Student: The only histidine in this target, ferrous iron transport protein A from Bacillota, lies on a strand where a 91-residue minibinder is modelled to dock.

The target reads: MPLYDREQKSLCQIESLPQVSLLKSLGLRQGAVVSVLSKQPLGGPIVIKIGNRHIAIAKDLADQIEVREMN

The starting binder reads: MSDEEVKRIAERVIEIAERAIREGKSEEETDRYVSSEVKRRYGKLLSKDDFYKLAYYLSKAGFPVAVVMPDEDENNPEIKLDVKRLYERLQ

A model of the two together, with the target as the first chain:
Amino acid sequence: MPLYDREQKSLCQIESLPQVSLLKSLGLRQGAVVSVLSKQPLGGPIVIKIGNRHIAIAKDLADQIEVREMN
Amino acid sequence: MSDEEVKRIAERVIEIAERAIREGKSEEETDRYVSSEVKRRYGKLLSKDDFYKLAYYLSKAGFPVAVVMPDEDENNPEIKLDVKRLYERLQ
Repeated sequence: MPLYDREQKSLCQIESLPQVSLLKSLGLRQGAVVSVLSKQPLGGPIVIKIGNRHIAIAKDLADQIEVREMN
Repeated sequence: MSDEEVKRIAERVIEIAERAIREGKSEEETDRYVSSEVKRRYGKLLSKDDFYKLAYYLSKAGFPVAVVMPDEDENNPEIKLDVKRLYERLQ
């Protein structure tokens, strides 16, 4: 399921993502665990937490990241 | 900041990136240069929500981005661009 479609407070594990250096540099890789903090309205970015960082990811990128819910 | 003002900033960021590419900067150099310029010009002017709006307008213009905020320290947001997509469009 796309990361962008996850609800707030979801804990997710990344199953697949595009092979772009941007996402890799942020620590987003297969198997990484993220939690969803919020989603901005009107197609705005989704905010996640990975490790100790908050990252707002644009919808177009988040739609390409496949996750599984861990709870 | 108003949506109109943030949209104009997004257009300026695209211009900065395009100029850097035309000047021959590599993808990595362009990403660093643009991130540095956005921080220099706008880092103290834009709120967290403004940076989220900026990311939205950049994405709609075809430049997927991420805004990074270490931990709960929101004083130093950074924008990271997928500059490879921009290079492909300018070819």

Tutor: Every structure here, and every verdict on binding, is computed rather than measured. Each design is compared with the incumbent, the best so far.

Student: Should I worry that changing binder Tyr56 to Gly might wreck binding?

Tutor: No, predicted binding stays about level. This helix 3 ring rests against target Gly43, whereas glycine only grazes target Pro45, so the ring seems dispensable. The incumbent stays.

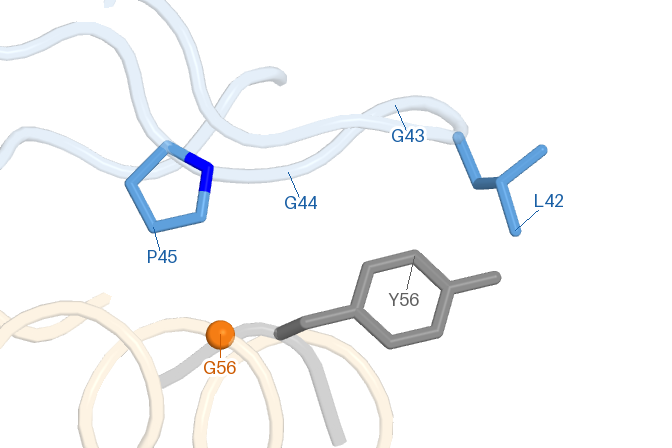
Binder Tyr56 to Gly beside target Gly43 and Pro45, with the old side chain gray, the new orange and target residues blue. Throughout, dashed lines are the polar contacts of just the one model drawn; the text goes by what most predictions agree on, which may be fewer bonds.

Student: Suppose Tyr52 to Met, Asp71 to Leu and Glu72 to Leu are introduced. What happens?

Tutor: Binding would probably weaken, and no reliable pose emerges. Binder Tyr52, on helix 3, covers target Gln40, Pro45, Val47 and Ala56. Methionine may cover them poorly, though the two loop changes could also be responsible.

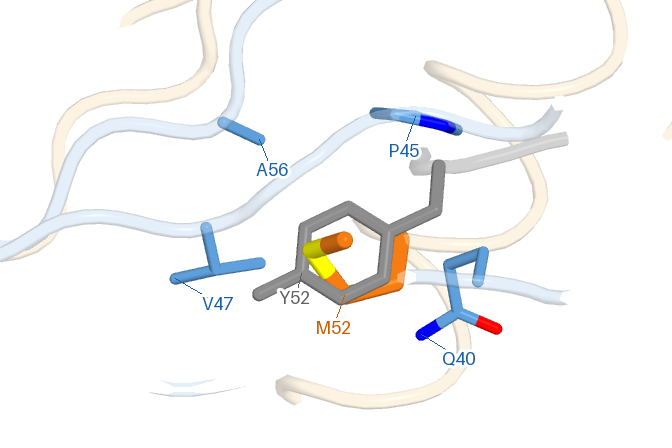
Tyr52 to Met near target Gln40, Pro45, Val47 and Ala56.

Student: Does Ser59 to Lys lose or gain affinity?

Tutor: It loses predicted affinity. This helix 3 serine hydrogen-bonds to target Asp60. Lysine offers a complementary charge but may be too long; its placement is uncertain.

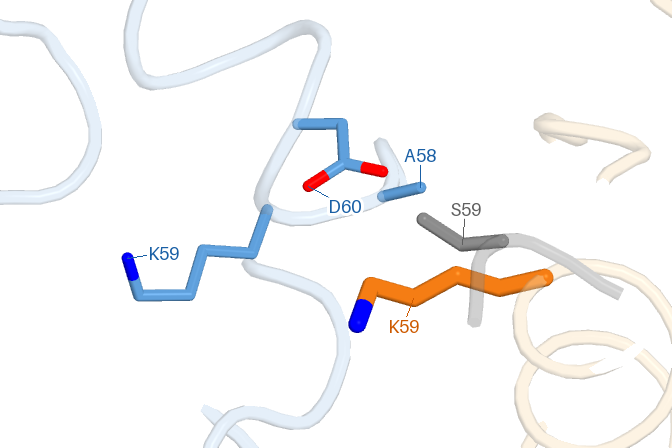
Ser59 to Lys near target Ala58, Lys59 and Asp60.

Student: Before I order Tyr52 to His, Ser59 to Ala and Val65 to Thr, do they hurt?

Tutor: Yes, modelled binding suffers, leaving the pose unsettled. The ring shrinks, alanine cannot bond to target Asp60, and threonine adds polarity where strand 1 pairs with target Ala58. Any could contribute.

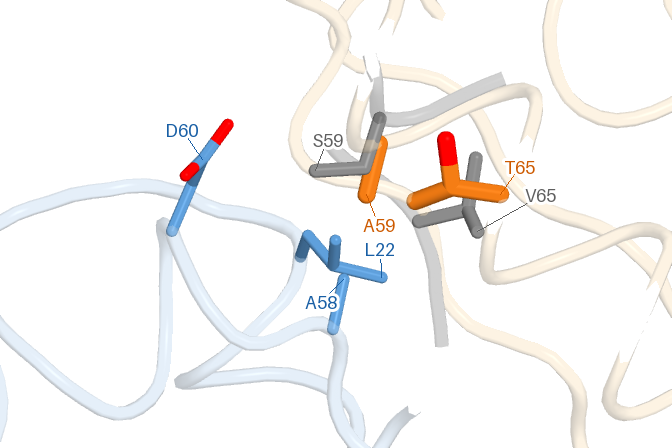
Val65 to Thr and Ser59 to Ala, overlaid on the earlier pose near target Leu22, Ala58 and Asp60.

Student: I'm worried about Glu72 to Gly. Should I be?

Tutor: No, it is predicted to enhance binding greatly, and becomes the incumbent. The loop glutamate has no steady partner, while glycine makes a backbone hydrogen bond with target Asn52. Glycine's flexibility plausibly lets the loop extend the strand pairing. Binder Val67 and Met69 also gain packing against target Ala56 and His54, respectively.

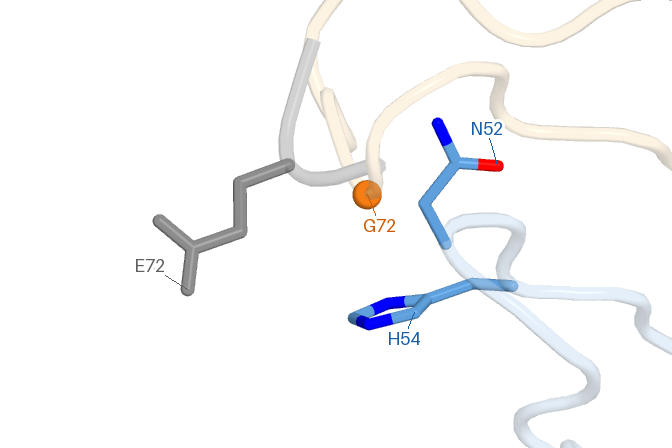
Glu72 to Gly near target Asn52 and His54.

Student: What would happen with Tyr52 to Trp, Val68 to Leu and Asp71 to His?

Tutor: Predicted binding weakens sharply, without a dependable pose. Tryptophan may overfill the patch around target Pro45, but the changes beside target Leu26 and Asn52 prevent a firm attribution.

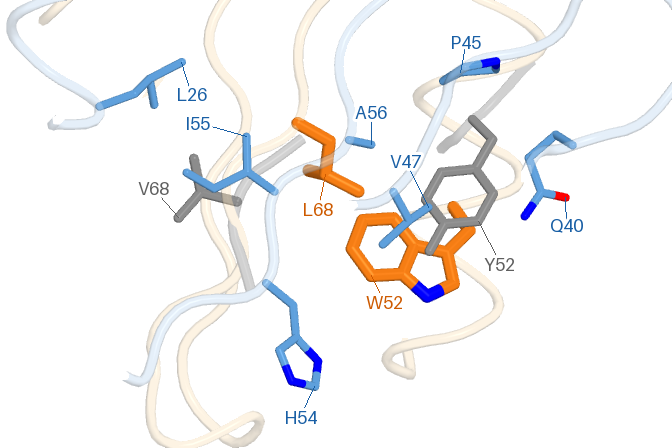
Tyr52 to Trp and Val68 to Leu near target Leu26, Pro45 and His54.

Student: Is affinity lost or gained with Tyr56 to Asn, Val67 to Tyr and Asp71 to Asn?

Tutor: Much is lost in the prediction, and the docking is unclear. Binder Val67 pairs backbones with target Ala56, where a bulky tyrosine might push the strands apart, though it is only one of three suspects.

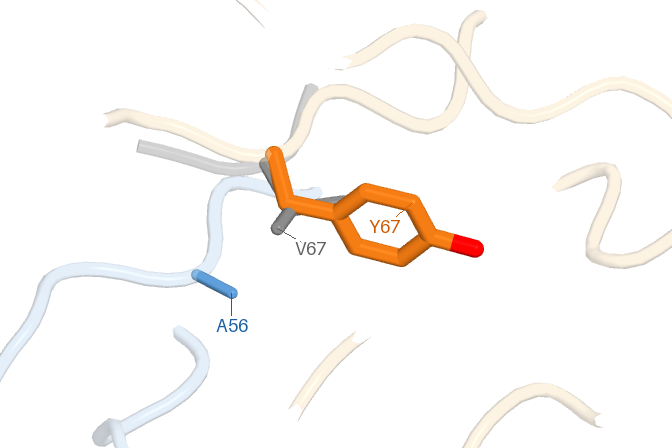
Val67 to Tyr near target Ala56.

Student: Before Met69 to Phe, Asp71 to Glu and Lys80 to Leu go on the order sheet, do they hurt?

Tutor: No, they help computed binding greatly, and all three carry forward. On strand 1, Phe69 keeps methionine's backbone bond and packing with target His54. Glu71 adds a second hydrogen bond to target Asn52. On strand 2, lysine merely brushes target Leu22, whereas leucine nestles against both Leu22 and Leu26. That hydrophobic match looks useful, but the credit belongs to the set.

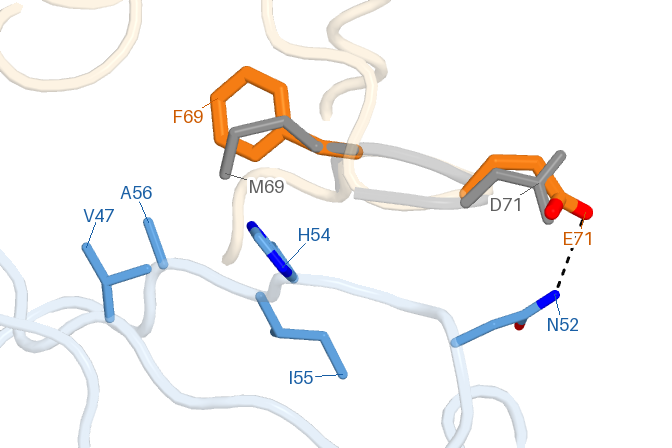
Met69 to Phe and Asp71 to Glu near target Asn52 and His54.

Student: Might Ser59 to Asp wreck binding?

Tutor: Yes, binding is predicted to worsen greatly. Aspartate touches target Ala58 and bonds to the backbone of target Lys59 and Asp60, but puts a negative charge beside Asp60, serine's former partner. Repulsion may outweigh the new bonds in this design.

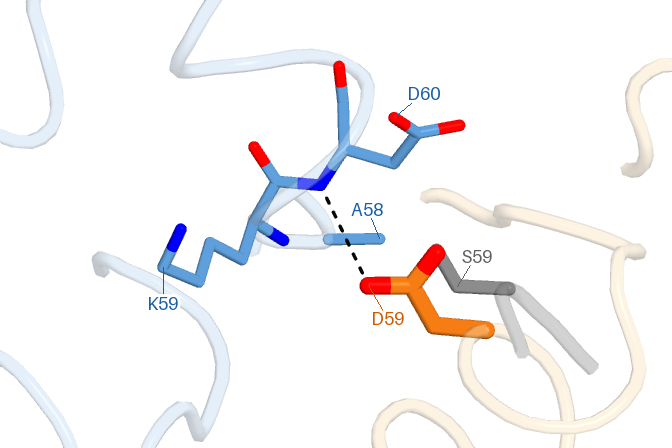
Ser59 to Asp near target Ala58, Lys59 and Asp60.

Student: Suppose strand 1 takes Ala66 to Arg, Val67 to Ile and Phe69 to Leu?

Tutor: Binding is expected to fall steeply, with no trustworthy pose. Binder Ala66 lightly touches target Leu22, Leu26, Ile55 and Ile57, probably a poor home for a long, charged arginine. The other changes could disturb the pairing with target Ala56 and His54.

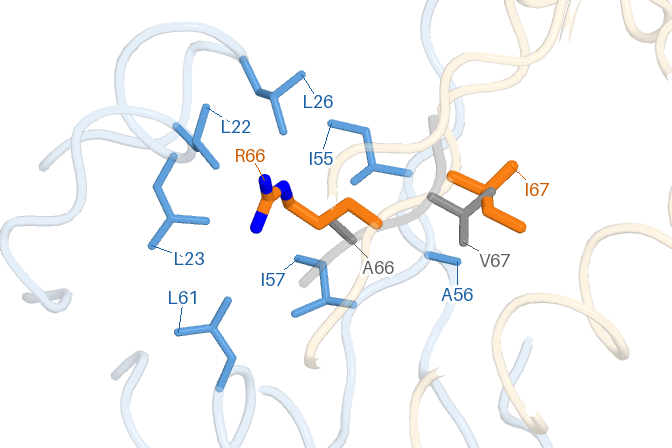
Ala66 to Arg and Val67 to Ile near target Leu22, Leu26, Ala56 and Ile57.

Student: Does Asp82 to Phe gain or lose affinity?

Tutor: It loses heavily in the prediction. This loop position extends its reach from target Val20 to Leu23 and Leu61 as well, yet binder Phe69 loses its packing on target His54, and binder Gly72 its bond to target Asn52. Extra packing here apparently costs contacts elsewhere.

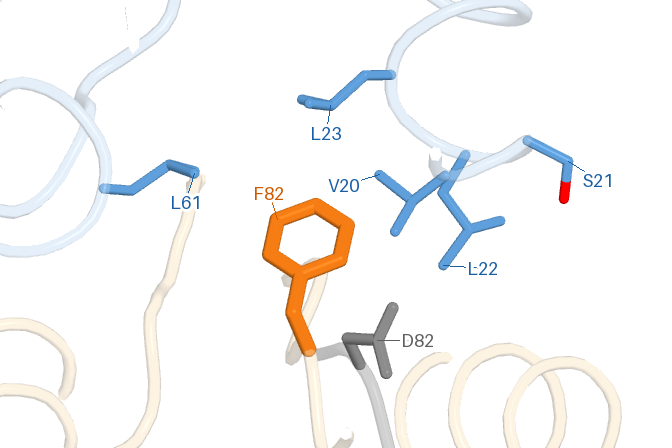
Asp82 to Phe near target Val20, Leu23 and Leu61.

Student: Before I order Val67 to Met, Gly72 to Tyr and Leu80 to Val, is there any harm?

Tutor: Yes, modelled binding suffers badly. Methionine preserves the backbone bond to target Ala56, but tyrosine gives up target Asn52, and the shorter valine reaches target Leu22 without Leu26. Both losses plausibly matter.

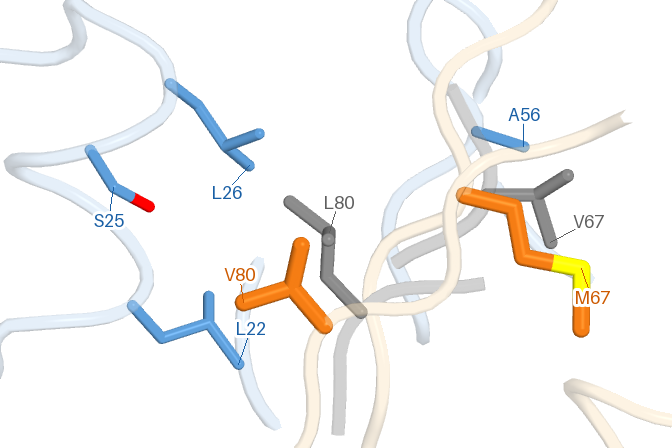
Leu80 to Val and Val67 to Met near target Leu22, Leu26 and Ala56.

Student: Should Val65 to Ile, Phe69 to Met and Gly72 to Pro worry me?

Tutor: Yes, predicted binding is far worse. Isoleucine loses the backbone bond to target Ala58, methionine keeps its bond to target His54 but not the packing, and rigid proline lets go of target Asn52. The pairing seems to fray at both ends.

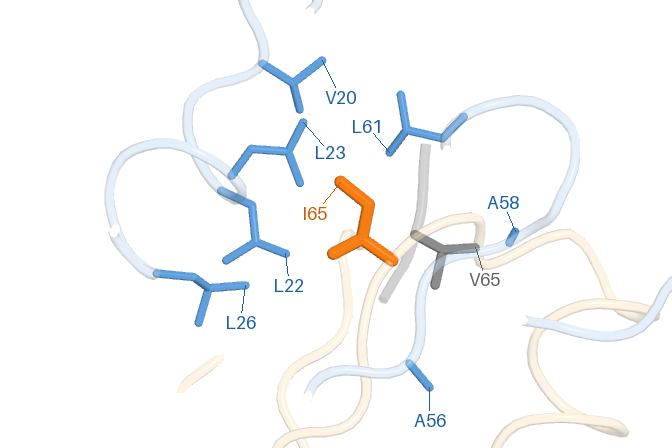
Val65 to Ile near target Leu22, Ala56 and Ala58.

Student: What if Asp31 to Asn, Val65 to Tyr and Val67 to Leu are introduced?

Tutor: Computed binding drops sharply. Both larger strand residues keep their backbone bonds and add packing, tyrosine on target Pro45 and Ala58, leucine on target Ala56. However, binder helix 3 loses contacts with target Gly43, Ala56 and Asp60, perhaps displaced by that bulk. Position 31 also loses its faint touch on target Ser21.

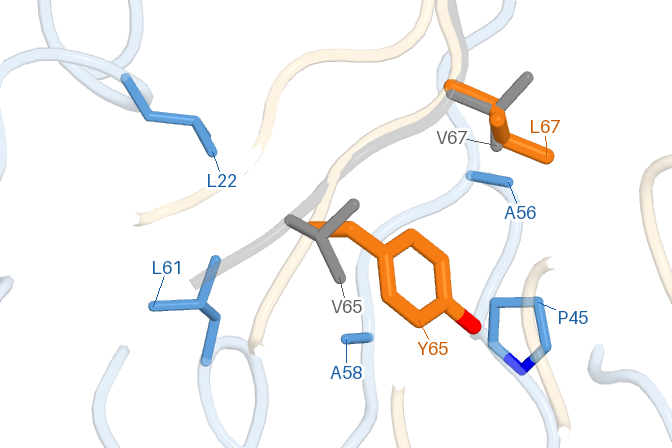
Val65 to Tyr and Val67 to Leu near target Pro45, Ala56 and Ala58.

Student: Do Glu11 to Arg, Tyr52 to Ile and Glu71 to Asp bring a gain or a loss?

Tutor: A large predicted loss. Isoleucine retains target Gln40 and Pro45 but misses Val47 and Ala56, and the shorter aspartate keeps only the backbone bond to target Asn52. Binder position 11 has no lasting contact either way, so reduced reach is the likelier explanation.

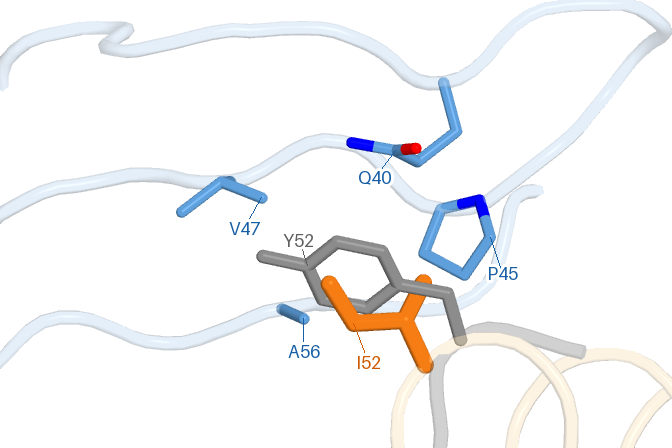
Tyr52 to Ile near target Gln40, Pro45, Val47 and Ala56.

Student: Before I order Thr30 to Ser, Asp31 to Glu and Ser59 to Asp, do they hurt?

Tutor: No, they help predicted binding, and this design becomes the incumbent. On helix 2, Glu31 hydrogen-bonds to target Ser21, which aspartate scarcely reaches, while position 30 stays off the interface. Binder Asp59 again bonds to the backbone of target Lys59 and Asp60, despite the nearby like charge. Since that change is harmful alone, the helix 2 changes presumably offset or accommodate it.

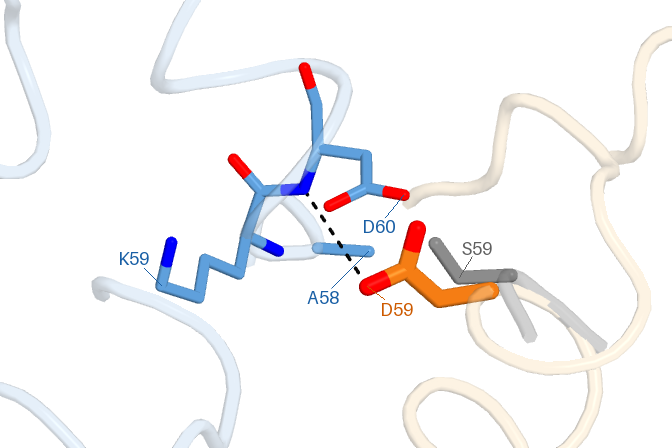
Ser59 to Asp beside target Ala58, Lys59 and Asp60.

Student: Could Ala66 to Val, Val68 to Trp and Phe69 to Asn wreck binding?

Tutor: No, modelled binding is about the same, although the binder shifts. Backbone bonds to target Ala56 and His54 now come from Val66 and Trp68, and Asn69 leans on target Arg53. Binder Tyr52 trades much of its packing for hydrogen bonds. The strand seems to slide without benefit, so the incumbent stays.

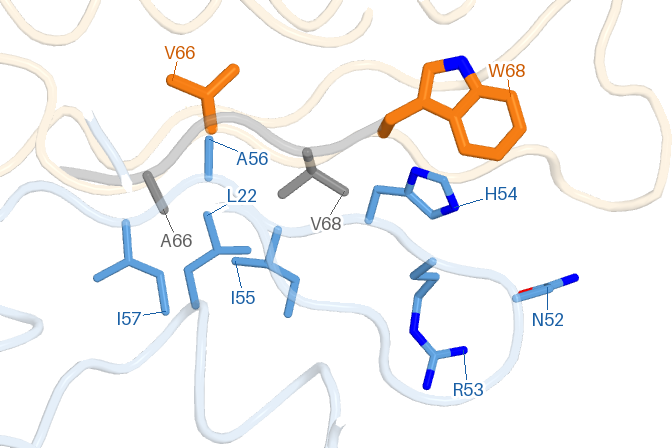
Val68 to Trp and Ala66 to Val near target Arg53, His54 and Ala56.

Student: Suppose Ile79 to Leu is introduced?

Tutor: Little change in binding is predicted. Neither side chain at this strand 2 position steadily meets the target, and new packing of binder Val68 on target Ile55 brings no clear advantage. The change is not kept.

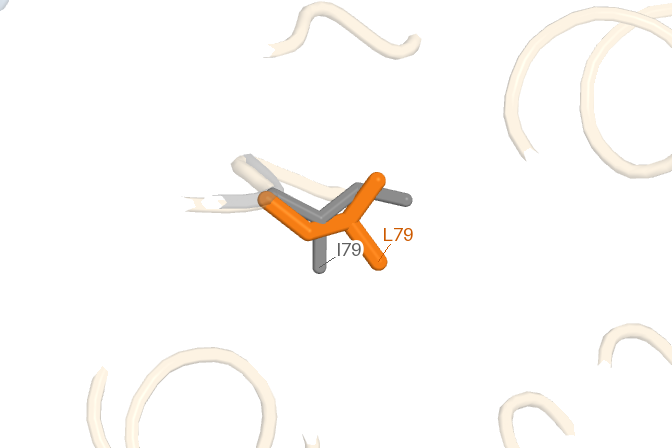
Ile79 to Leu, with no target residue close enough to draw.

Student: Which design is best overall?

Tutor: The one combining Thr30 to Ser, Asp31 to Glu, Ser59 to Asp, Met69 to Phe, Asp71 to Glu, Glu72 to Gly and Lys80 to Leu. Its interface is confidently modelled, and its predicted binding far exceeds the start's.

Its sequence is: MSDEEVKRIAERVIEIAERAIREGKSEEESERYVSSEVKRRYGKLLSKDDFYKLAYYLDKAGFPVAVVFPEGDENNPEILLDVKRLYERLQ

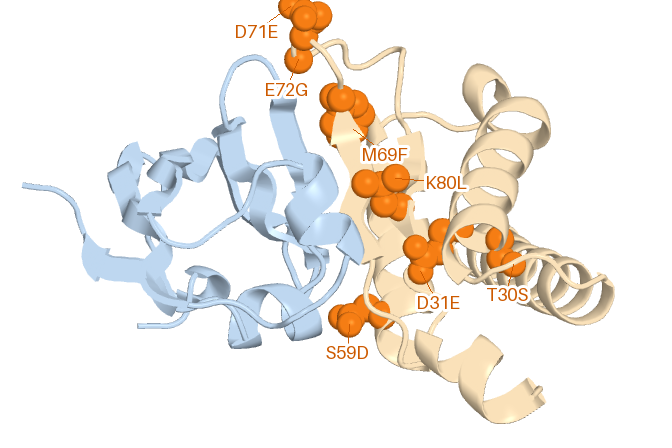
The final complex, with the target pale blue, the binder pale orange and side chains that differ from the start as orange spheres.

Student: So what does this target want from a binder?

Tutor: The predictions favor a strand whose Val65, Val67 and Phe69 pair with the backbones of target Ala58, Ala56 and His54, followed by a flexible Gly72 at target Asn52. Around it, they favor Tyr52's ring over target Pro45 and Val47, Leu80 against target Leu22 and Leu26, and glutamates at binder positions 31 and 71, near target Ser21 and Asn52. Apart from the glycine, these preferences rest on grouped changes.

They disfavor lysine at binder position 59, aspartate there without the helix 2 changes, and phenylalanine at 82. Designs with arginine at 66 or larger residues at 65 or 67 also fare poorly. Extra packing appears worthwhile only when the strand pairing and helix 3 contacts survive it.